Student: How does a binder grip a site that is part greasy and part charged? This one has a helical face of alanines, isoleucine and leucine, bordered by aspartates and arginines.

Tutor: It has to cover the nonpolar surface closely while leaving no buried charge without a partner. What are the proteins?

Student: The target is a DNA primase/nucleoside triphosphatase C-terminal domain-containing protein from Micrococcaceae, possibly just one domain of it: MGVSKIDRFLSEATAPDQDGDASLRKDQLYGLYTSWCMLNQCIPAAAGEFWSEMKTRRIRSTDSRLRMTGAAAADYILATRPALV

The starting binder is a nanobody, numbered sequentially rather than by an antibody scheme: QVQLQESGGGLVQTGGSLRLSCKASGRNFKLMVVAWSRQAPGKQREFVASIDGLTSKTYYSGSVKGRFTVSRDNAKETVYLQMNDLKPEDSAVYYCAAGGSGYGDSGPDGGFYWGRGTQVTVSS

A model of the two together, with the target as the first chain:
């Protein structure tokens, strides 16, 4: 493959959040990544490895400047709902 | 602060139609991803359809594709789910959910919101 899975994730599940109104927090970006991996039938990298790859792309865990989009965003929102009884 | 309110559920015969509404009032409605899911008794909740905030792209589960249409009206801050050609297996409680992550707003998970659900019952 000519494109890394991390680059596919970023292109398919995120978009720039230029206004800063909807930037994903650290745990949210990793959660979105795991949802994307499940939808694409791949095993997610551990959080440490994931954040190492984000650092090389200048994506900061304290301010990602990314918003979520696509099918992975829908899956992530639904997966985080407290389901209880 | 974002609030979700579903409406439009009810009883309908097989082959009939319903339109559900999810009113998602809040400052950044246009940026939110809004998703519909459903849960029938004894079954796990399943994804139905979603619409992106910025792109307005839509996504559907295979079981509803071609029969259901999700849309949004930004002036009314409302997302709709048009359900056509309804079948008994579509009977469920339908929930809307919205992700405005990054807001740090109210809500237990800091920007994710869930409706209380509306019942859809399709009779044979």
């Amino acid at each position: 493959m000519g494109v890394s899975k991390i680059d596919r994730f970023l292109s398919e599940a995120t978009a720039p959040d230029q206004d800063g109104d909807a930037s994903l927090r650290k745990d949210q970006l990793y959660g979105l990544y795991t949802s994307w991996c499940m939808l694409n039938q791949c095993i997610p990298a551990a959080a440490g490895e994931f954040w190492s790859e984000m650092k090389t792309r200048r994506i900061r865990s304290t301010d990602s400047r990314l918003r979520m989009t696509g099918a992975a965003a829908a899956d992530y929102i639904l997966a985080t709902r407290p389901a209880l009884v | 602060q974002v609030q979700l309110q579903e409406s439009g559920g009810g009883l309908v015969q097989t082959g009939g139609s319903l339109r559900l509404s999810c009113k998602a009032s809040g400052r950044n409605f246009k940026l939110m991803v809004v998703a519909w899911s459903r849960q029938a008794p004894g079954k796990q909740r399943e994804f139905v359809a979603s619409i992106d905030g910025l792109t307005s792209k839509t996504y559907y589960s295979g079981s509803v594709k071609g029969r259901f249409t999700v849309s949004r009206d930004n002036a009314k801050e409302t997302v709709y789910l048009q359900m056509n050609d309804l079948k008994p297996e579509d009977s469920a409680v339908y929930y809307c959910a919205a992700g405005g992550s990054g807001y740090g707003d109210s809500g237990p998970d800091g920007g994710f919101y869930w409706g209380r659900g509306t019942q859809v019952t399709v009779s044979s």

Tutor: Every structure and change in binding here is a prediction, not a measurement. Each mutant is compared with the working design, the best one so far.

Student: Take the binder swaps V33M and D52Y. V33, in CDR1, rests on the target's A73 and I77. D52, in CDR2, hydrogen-bonds to target T69 and the backbone of G70.

Tutor: The pair is predicted to diminish binding sharply, and no reliable pose emerges. Both side chains grow, so crowding is plausible, as is the loss of aspartate's hydrogen bonds. Their shares can't be separated.

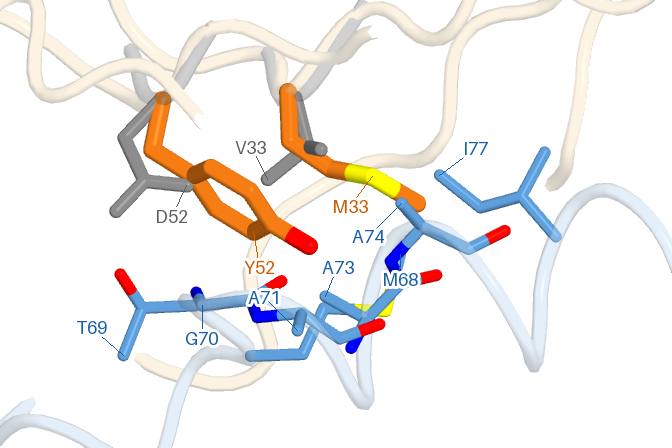
V33M and D52Y laid onto the earlier pose near target T69, G70, A73 and I77, with old side chains gray, new ones orange and target residues blue. In every panel, a dashed line is a polar contact in that particular model; the text counts only contacts that most of the models share.

Student: What about D52Y with L54F? L54, also in CDR2, lies against the target's R67.

Tutor: This mutant ranks far lower, again without a dependable pose. The shared D52Y is a suspect, though phenylalanine may add trouble of its own.

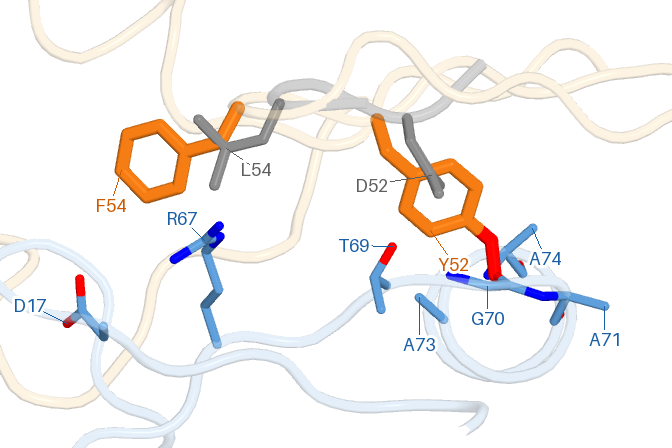
D52Y and L54F near target R67, T69 and G70.

Student: In CDR3, G110 grazes the target's Q28, while F112 covers its M68, Y76, I77 and T80. How do G110L and F112M fare?

Tutor: Together they are predicted to be neutral, so neither is kept. L110 still only skims Q28, and M112 retains Y76 and I77. The full reach of the aromatic ring seems dispensable, unless the swaps offset each other.

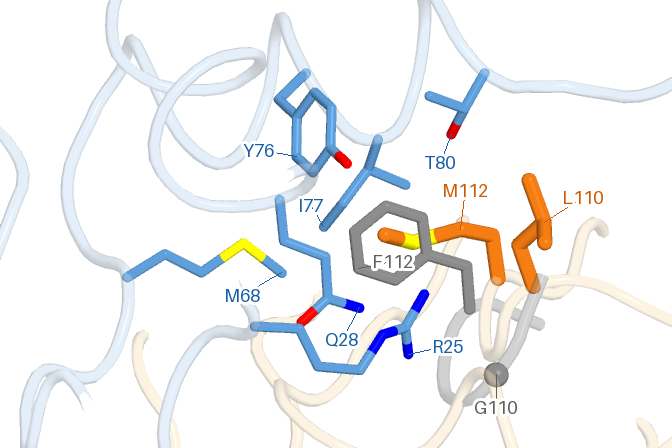
G110L and F112M with target Q28, M68, Y76 and I77.

Student: And G102S? That CDR3 glycine brushes the target loop at D21, A22 and S23.

Tutor: It ranks about level and is set aside. S102 hydrogen-bonds to the backbone of D21, and binder Y95 picks up target L84. Perhaps these exposed hydrogen bonds merely replace bonds to water.

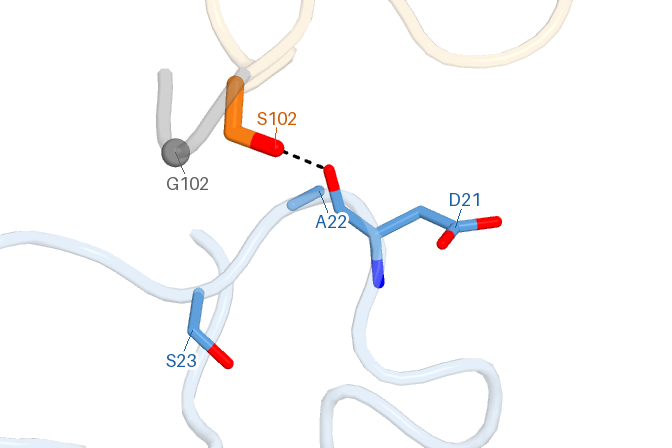
G102S beside target D21, A22 and S23.

Student: Suppose CDR3 takes D109A and G110Q. D109 has only a glancing contact with target P82, much like G110 with Q28.

Tutor: Predicted binding hardly moves, and the working design stays. A109 has no lasting contact, Q110 grazes R25 and Q28, and binder L54 leaves R67. Neither swapped position seems to bear much load in this pose.

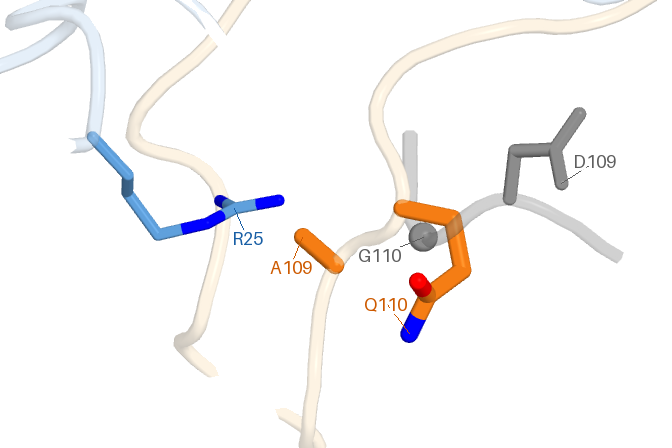
D109A and G110Q near target R25, with the old binder laid onto the new pose.

Student: What of N28I with Y103S? The binder's N28, in CDR1, just reaches target D21, and Y103, in CDR3, has no stable partner.

Tutor: The computed effect is neutral, so both are dropped. Neither new residue holds on to the target. Binder S101 gains a hydrogen bond to the backbone of A22, apparently to little effect.

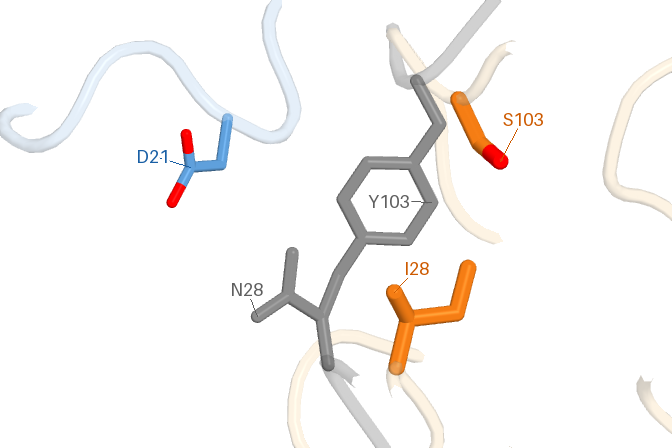
N28I and Y103S with target D21.

Student: Does Y103K, a positive charge at that unengaged position, make a difference?

Tutor: It ranks much the same and isn't adopted. The lysine finds no steady partner either, so its charge probably stays in solvent.

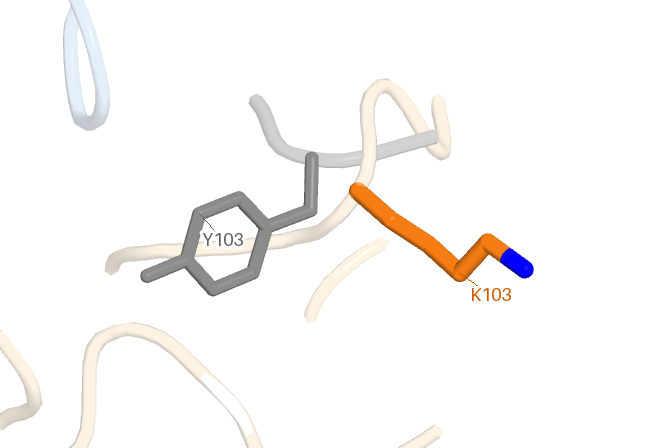
Y103K, with the old binder laid onto the new pose and no target residue close enough to draw.

Student: The binder's A35, in CDR1, sits against the target's A74. What does A35D do?

Tutor: It is predicted to be deleterious, and the pose becomes uncertain. A carboxylate pressed against a methyl group would likely shed water without gaining a polar partner.

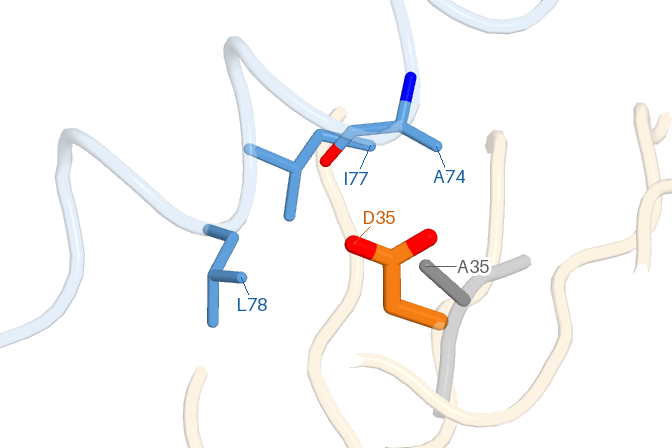
A35D facing target A74, I77 and L78.

Student: How about M32Y? This CDR1 methionine makes no consistent contact with the target.

Tutor: It is predicted to boost binding greatly and becomes the working design. Y32 hydrogen-bonds to target D21 and lies against D21, A22 and R67. Binder K30 now forms salt bridges with D19 and D21, and F47 reaches A71, although R45 loses its hydrogen bond to the backbone of L78. Tyrosine offers a flat ring for packing and a hydroxyl for the carboxylate, which probably helps anchor CDR1 on the acidic loop.

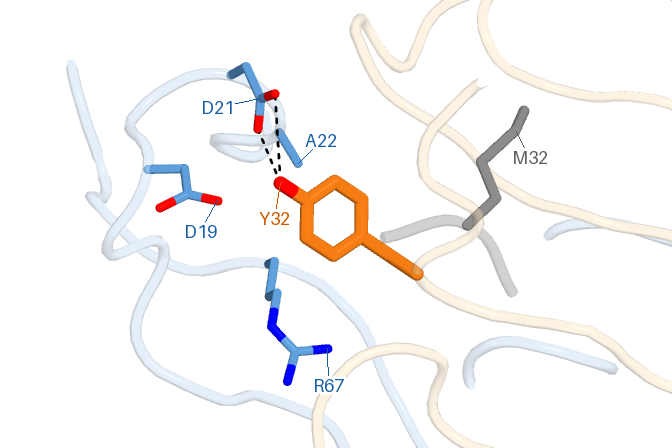
M32Y among target D19, D21, A22 and R67.

Student: With Y32 in place, what happens with L54G, at the leucine leaning on target R67?

Tutor: The mutant underperforms badly in silico. G54 makes no lasting contact, K30 loses its salt bridges, and Y32 loses its hydrogen bond to D21. Binder R45 and D52 recover some starting contacts, evidently too little to compensate. Leucine may brace the arginine that Y32 also touches, though glycine could simply loosen CDR2.

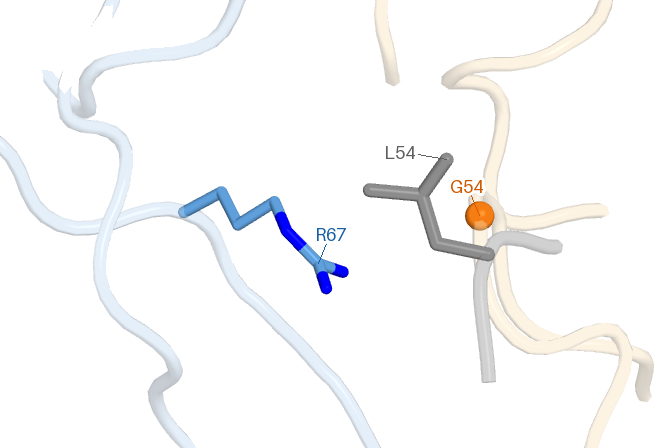
L54G next to target R67.

Student: And L54G combined with G110L? In this working design, G110 has no steady target contact.

Tutor: That also ranks far lower. The pose shifts, L110's backbone hydrogen-bonds to target Q28, and G54 only grazes R67. The same K30 and Y32 bonds disappear, so L54G is probably enough to explain it.

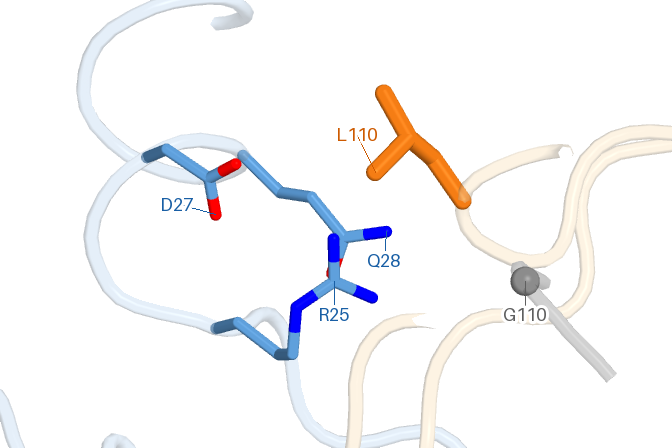
G110L near target R25, D27 and Q28, with the old binder laid onto the new pose.

Student: What if G110L comes with S101T? That CDR3 serine lightly touches target D21.

Tutor: This pair outperforms the working design in silico, and both swaps carry forward. T101 sits against D21 and hydrogen-bonds to its backbone, while L110 brushes A22, L24 and Q28. Binder Y103 moves from A22 and L24 to hydrogen-bond with D21, as G102 gives up its backbone bond there. CDR3 may fit the loop better, but neither swap can take the credit alone.

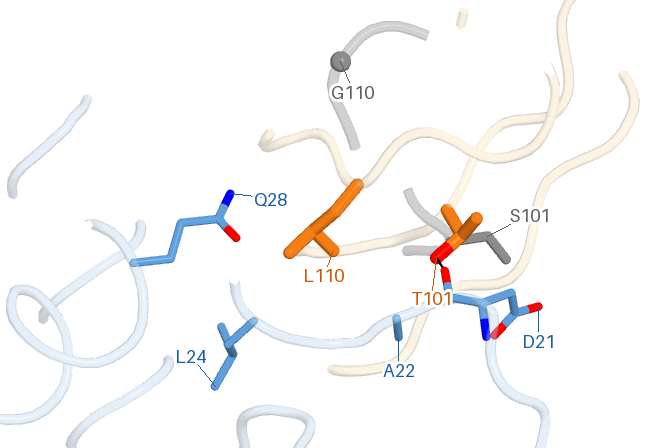
S101T and G110L with target D21, A22, L24 and Q28.

Student: How does L54G, removing the side chain beside target R67, play out in this new background?

Tutor: The predicted loss is again large. G54 is out of contact, and K30's salt bridges and Y32's hydrogen bond vanish. The altered CDR3 doesn't seem to replace leucine's support.

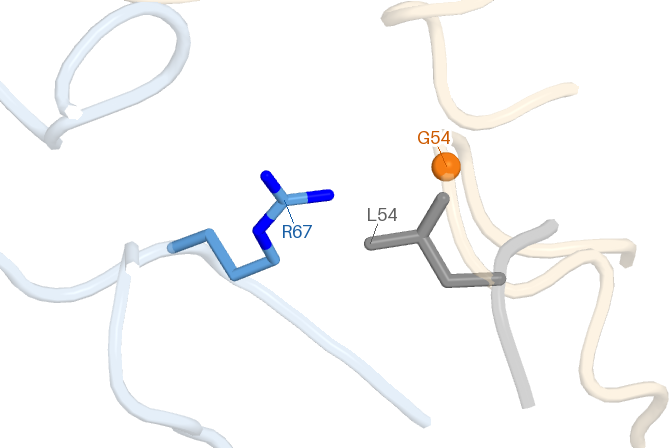
L54G and target R67.

Student: Consider Y103A with L110Q. Y103 now lies on target D21 and hydrogen-bonds to it, and L110 skims A22, L24 and Q28.

Tutor: The mutant ranks lower. A103 loses touch with the target, Q110 grazes R25 and Q28, and T101 loses its hydrogen bond. Replacing Y103 was neutral when it had no partner, so it may matter only once engaged, though L110Q could contribute too.

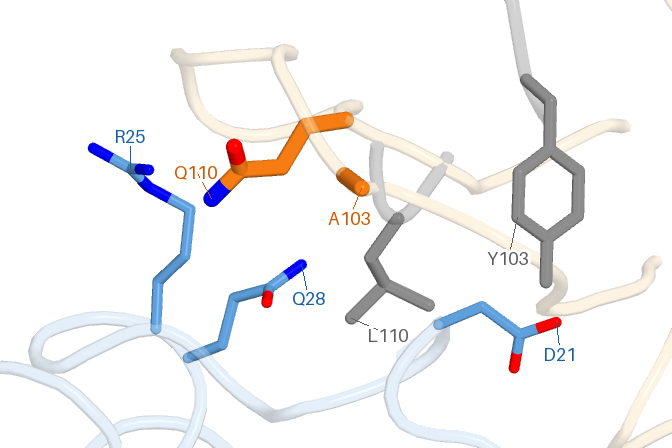
Y103A and L110Q near target D21, R25 and Q28, with the old binder laid onto the new pose.

Student: What about S50M and D52H in CDR2? S50 just meets target G70, A71 and A74. D52 now has a salt bridge with R67 and a hydrogen bond to T69.

Tutor: They are predicted to be strongly deleterious. M50 settles against G70 and A74, but H52 holds nothing steadily, and K30 loses its bridge to D19. CDR3 gains bonds to R25 and Q28 without rescuing the result. Losing the acid beside R67 is a likely cause, though methionine's bulk may share the blame.

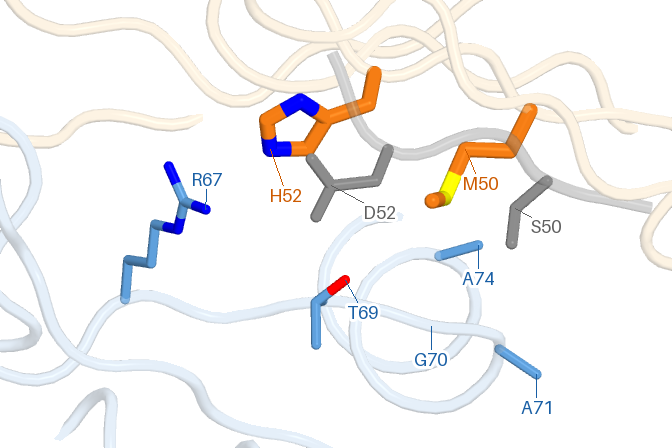
S50M and D52H near target R67, T69, G70 and A74.

Student: And S50D with F112L? Serine is at the edge of target A74, and phenylalanine still spans M68, Y76, I77 and T80.

Tutor: The pair is predicted to be beneficial and becomes the working design. D50 rests on A74, while L112 only skims phenylalanine's old partners. Binder D109 forms a salt bridge with R25, L110 reaches M68, and W114 meets I77, although T101 and Y103 lose their hydrogen bonds to D21 and S37 leaves L78. The smaller leucine may let its neighbors settle closer, but neither swap is isolated. The contacts don't explain why aspartate beside A74 is tolerated from position 50 but not from 35.

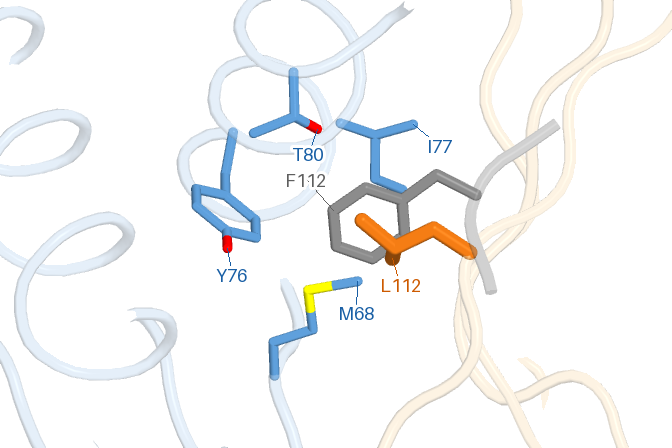
F112L against target M68, Y76, I77 and T80.

Student: The binder's K30, in CDR1, forms salt bridges with target D19 and D21. How does K30H compare?

Tutor: It is predicted to diminish binding. H30 makes no stable contact, and Y32 stops packing against D21. Histidine is shorter and mostly uncharged at neutral pH, so it probably can't stand in for lysine between these acids.

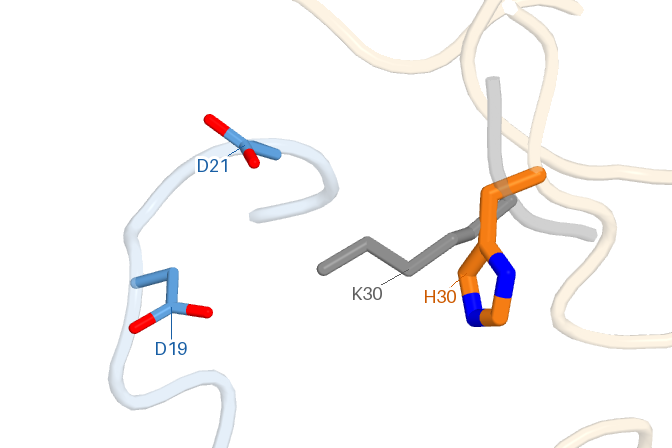
K30H near target D19 and D21.

Student: What comes of V33F with G100Y? V33 nestles against target M68, A73 and I77, and G100, in CDR3, brushes D21 and A22.

Tutor: The mutant ranks far lower and has no trustworthy pose. The rings probably demand more room than these sites offer, although either alone might be responsible.

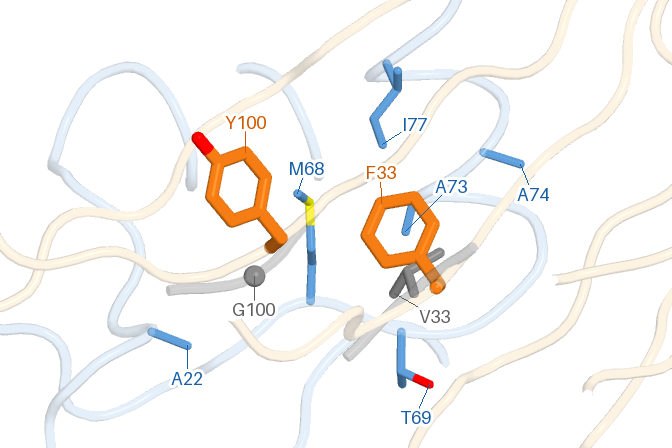
V33F and G100Y near target A22, M68, A73 and I77.

Student: And D52R with L110I? D52 pairs with target R67 and T69, while L110 lies on Q28 and M68.

Tutor: It underperforms heavily in silico, with no reliable pose. Arginine would replace an attraction to R67 with repulsion, which seems more disruptive than exchanging leucine for its isomer, but the swaps aren't tested apart.

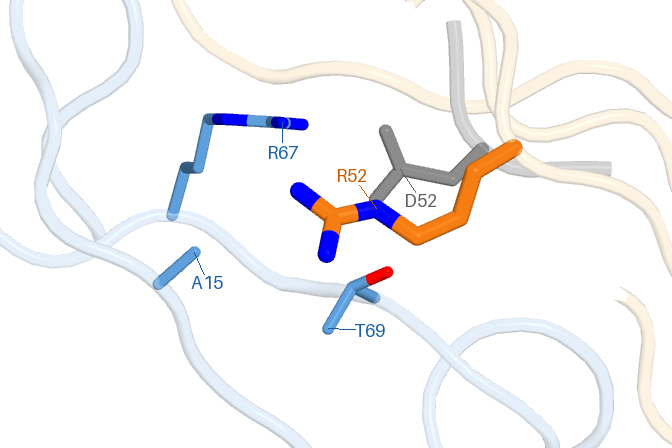
D52R near target R67 and T69.

Student: Which design comes out best overall?

Tutor: The one carrying M32Y, S50D, S101T, G110L and F112L. It ranks far above the start and has a confidently predicted interface.

Its sequence is: QVQLQESGGGLVQTGGSLRLSCKASGRNFKLYVVAWSRQAPGKQREFVADIDGLTSKTYYSGSVKGRFTVSRDNAKETVYLQMNDLKPEDSAVYYCAAGGTGYGDSGPDLGLYWGRGTQVTVSS

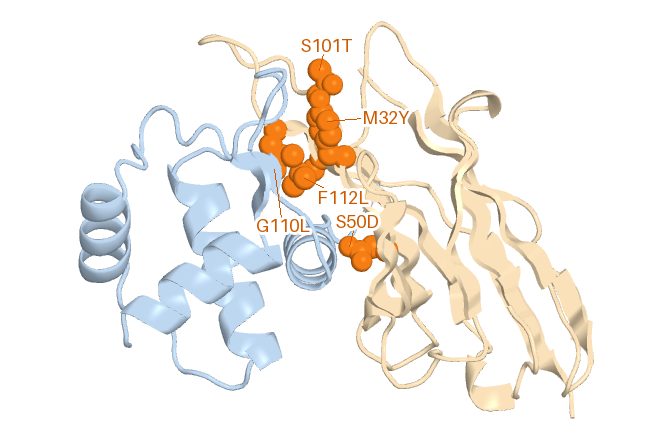
The final complex, with the target pale blue, the binder pale orange and side chains that differ from the start as orange spheres.

Student: So what does this target want from a binder?

Tutor: At the target's acidic loop, the predictions favor lysine at binder position 30 to bridge D19 and D21, and tyrosine at 32 to hydrogen-bond with D21 while lying on A22 and R67. Around R67 and T69, they favor aspartate at 52 and leucine at 54.

Over the target's helix, they favor compact nonpolar residues at 33 and 35, with framework F47 on A74 and W114 on I77, R81 and P82. In CDR3, T101 meets D21, D109 pairs with R25, and L110 covers Q28 and M68. Support for T101, L110, D50 and L112 comes only from paired swaps.

The predictions argue against glycine at 54, histidine at 30 and aspartate at 35. Larger side chains at 33 and replacements for D52 also look best avoided, though each is seen only alongside another swap.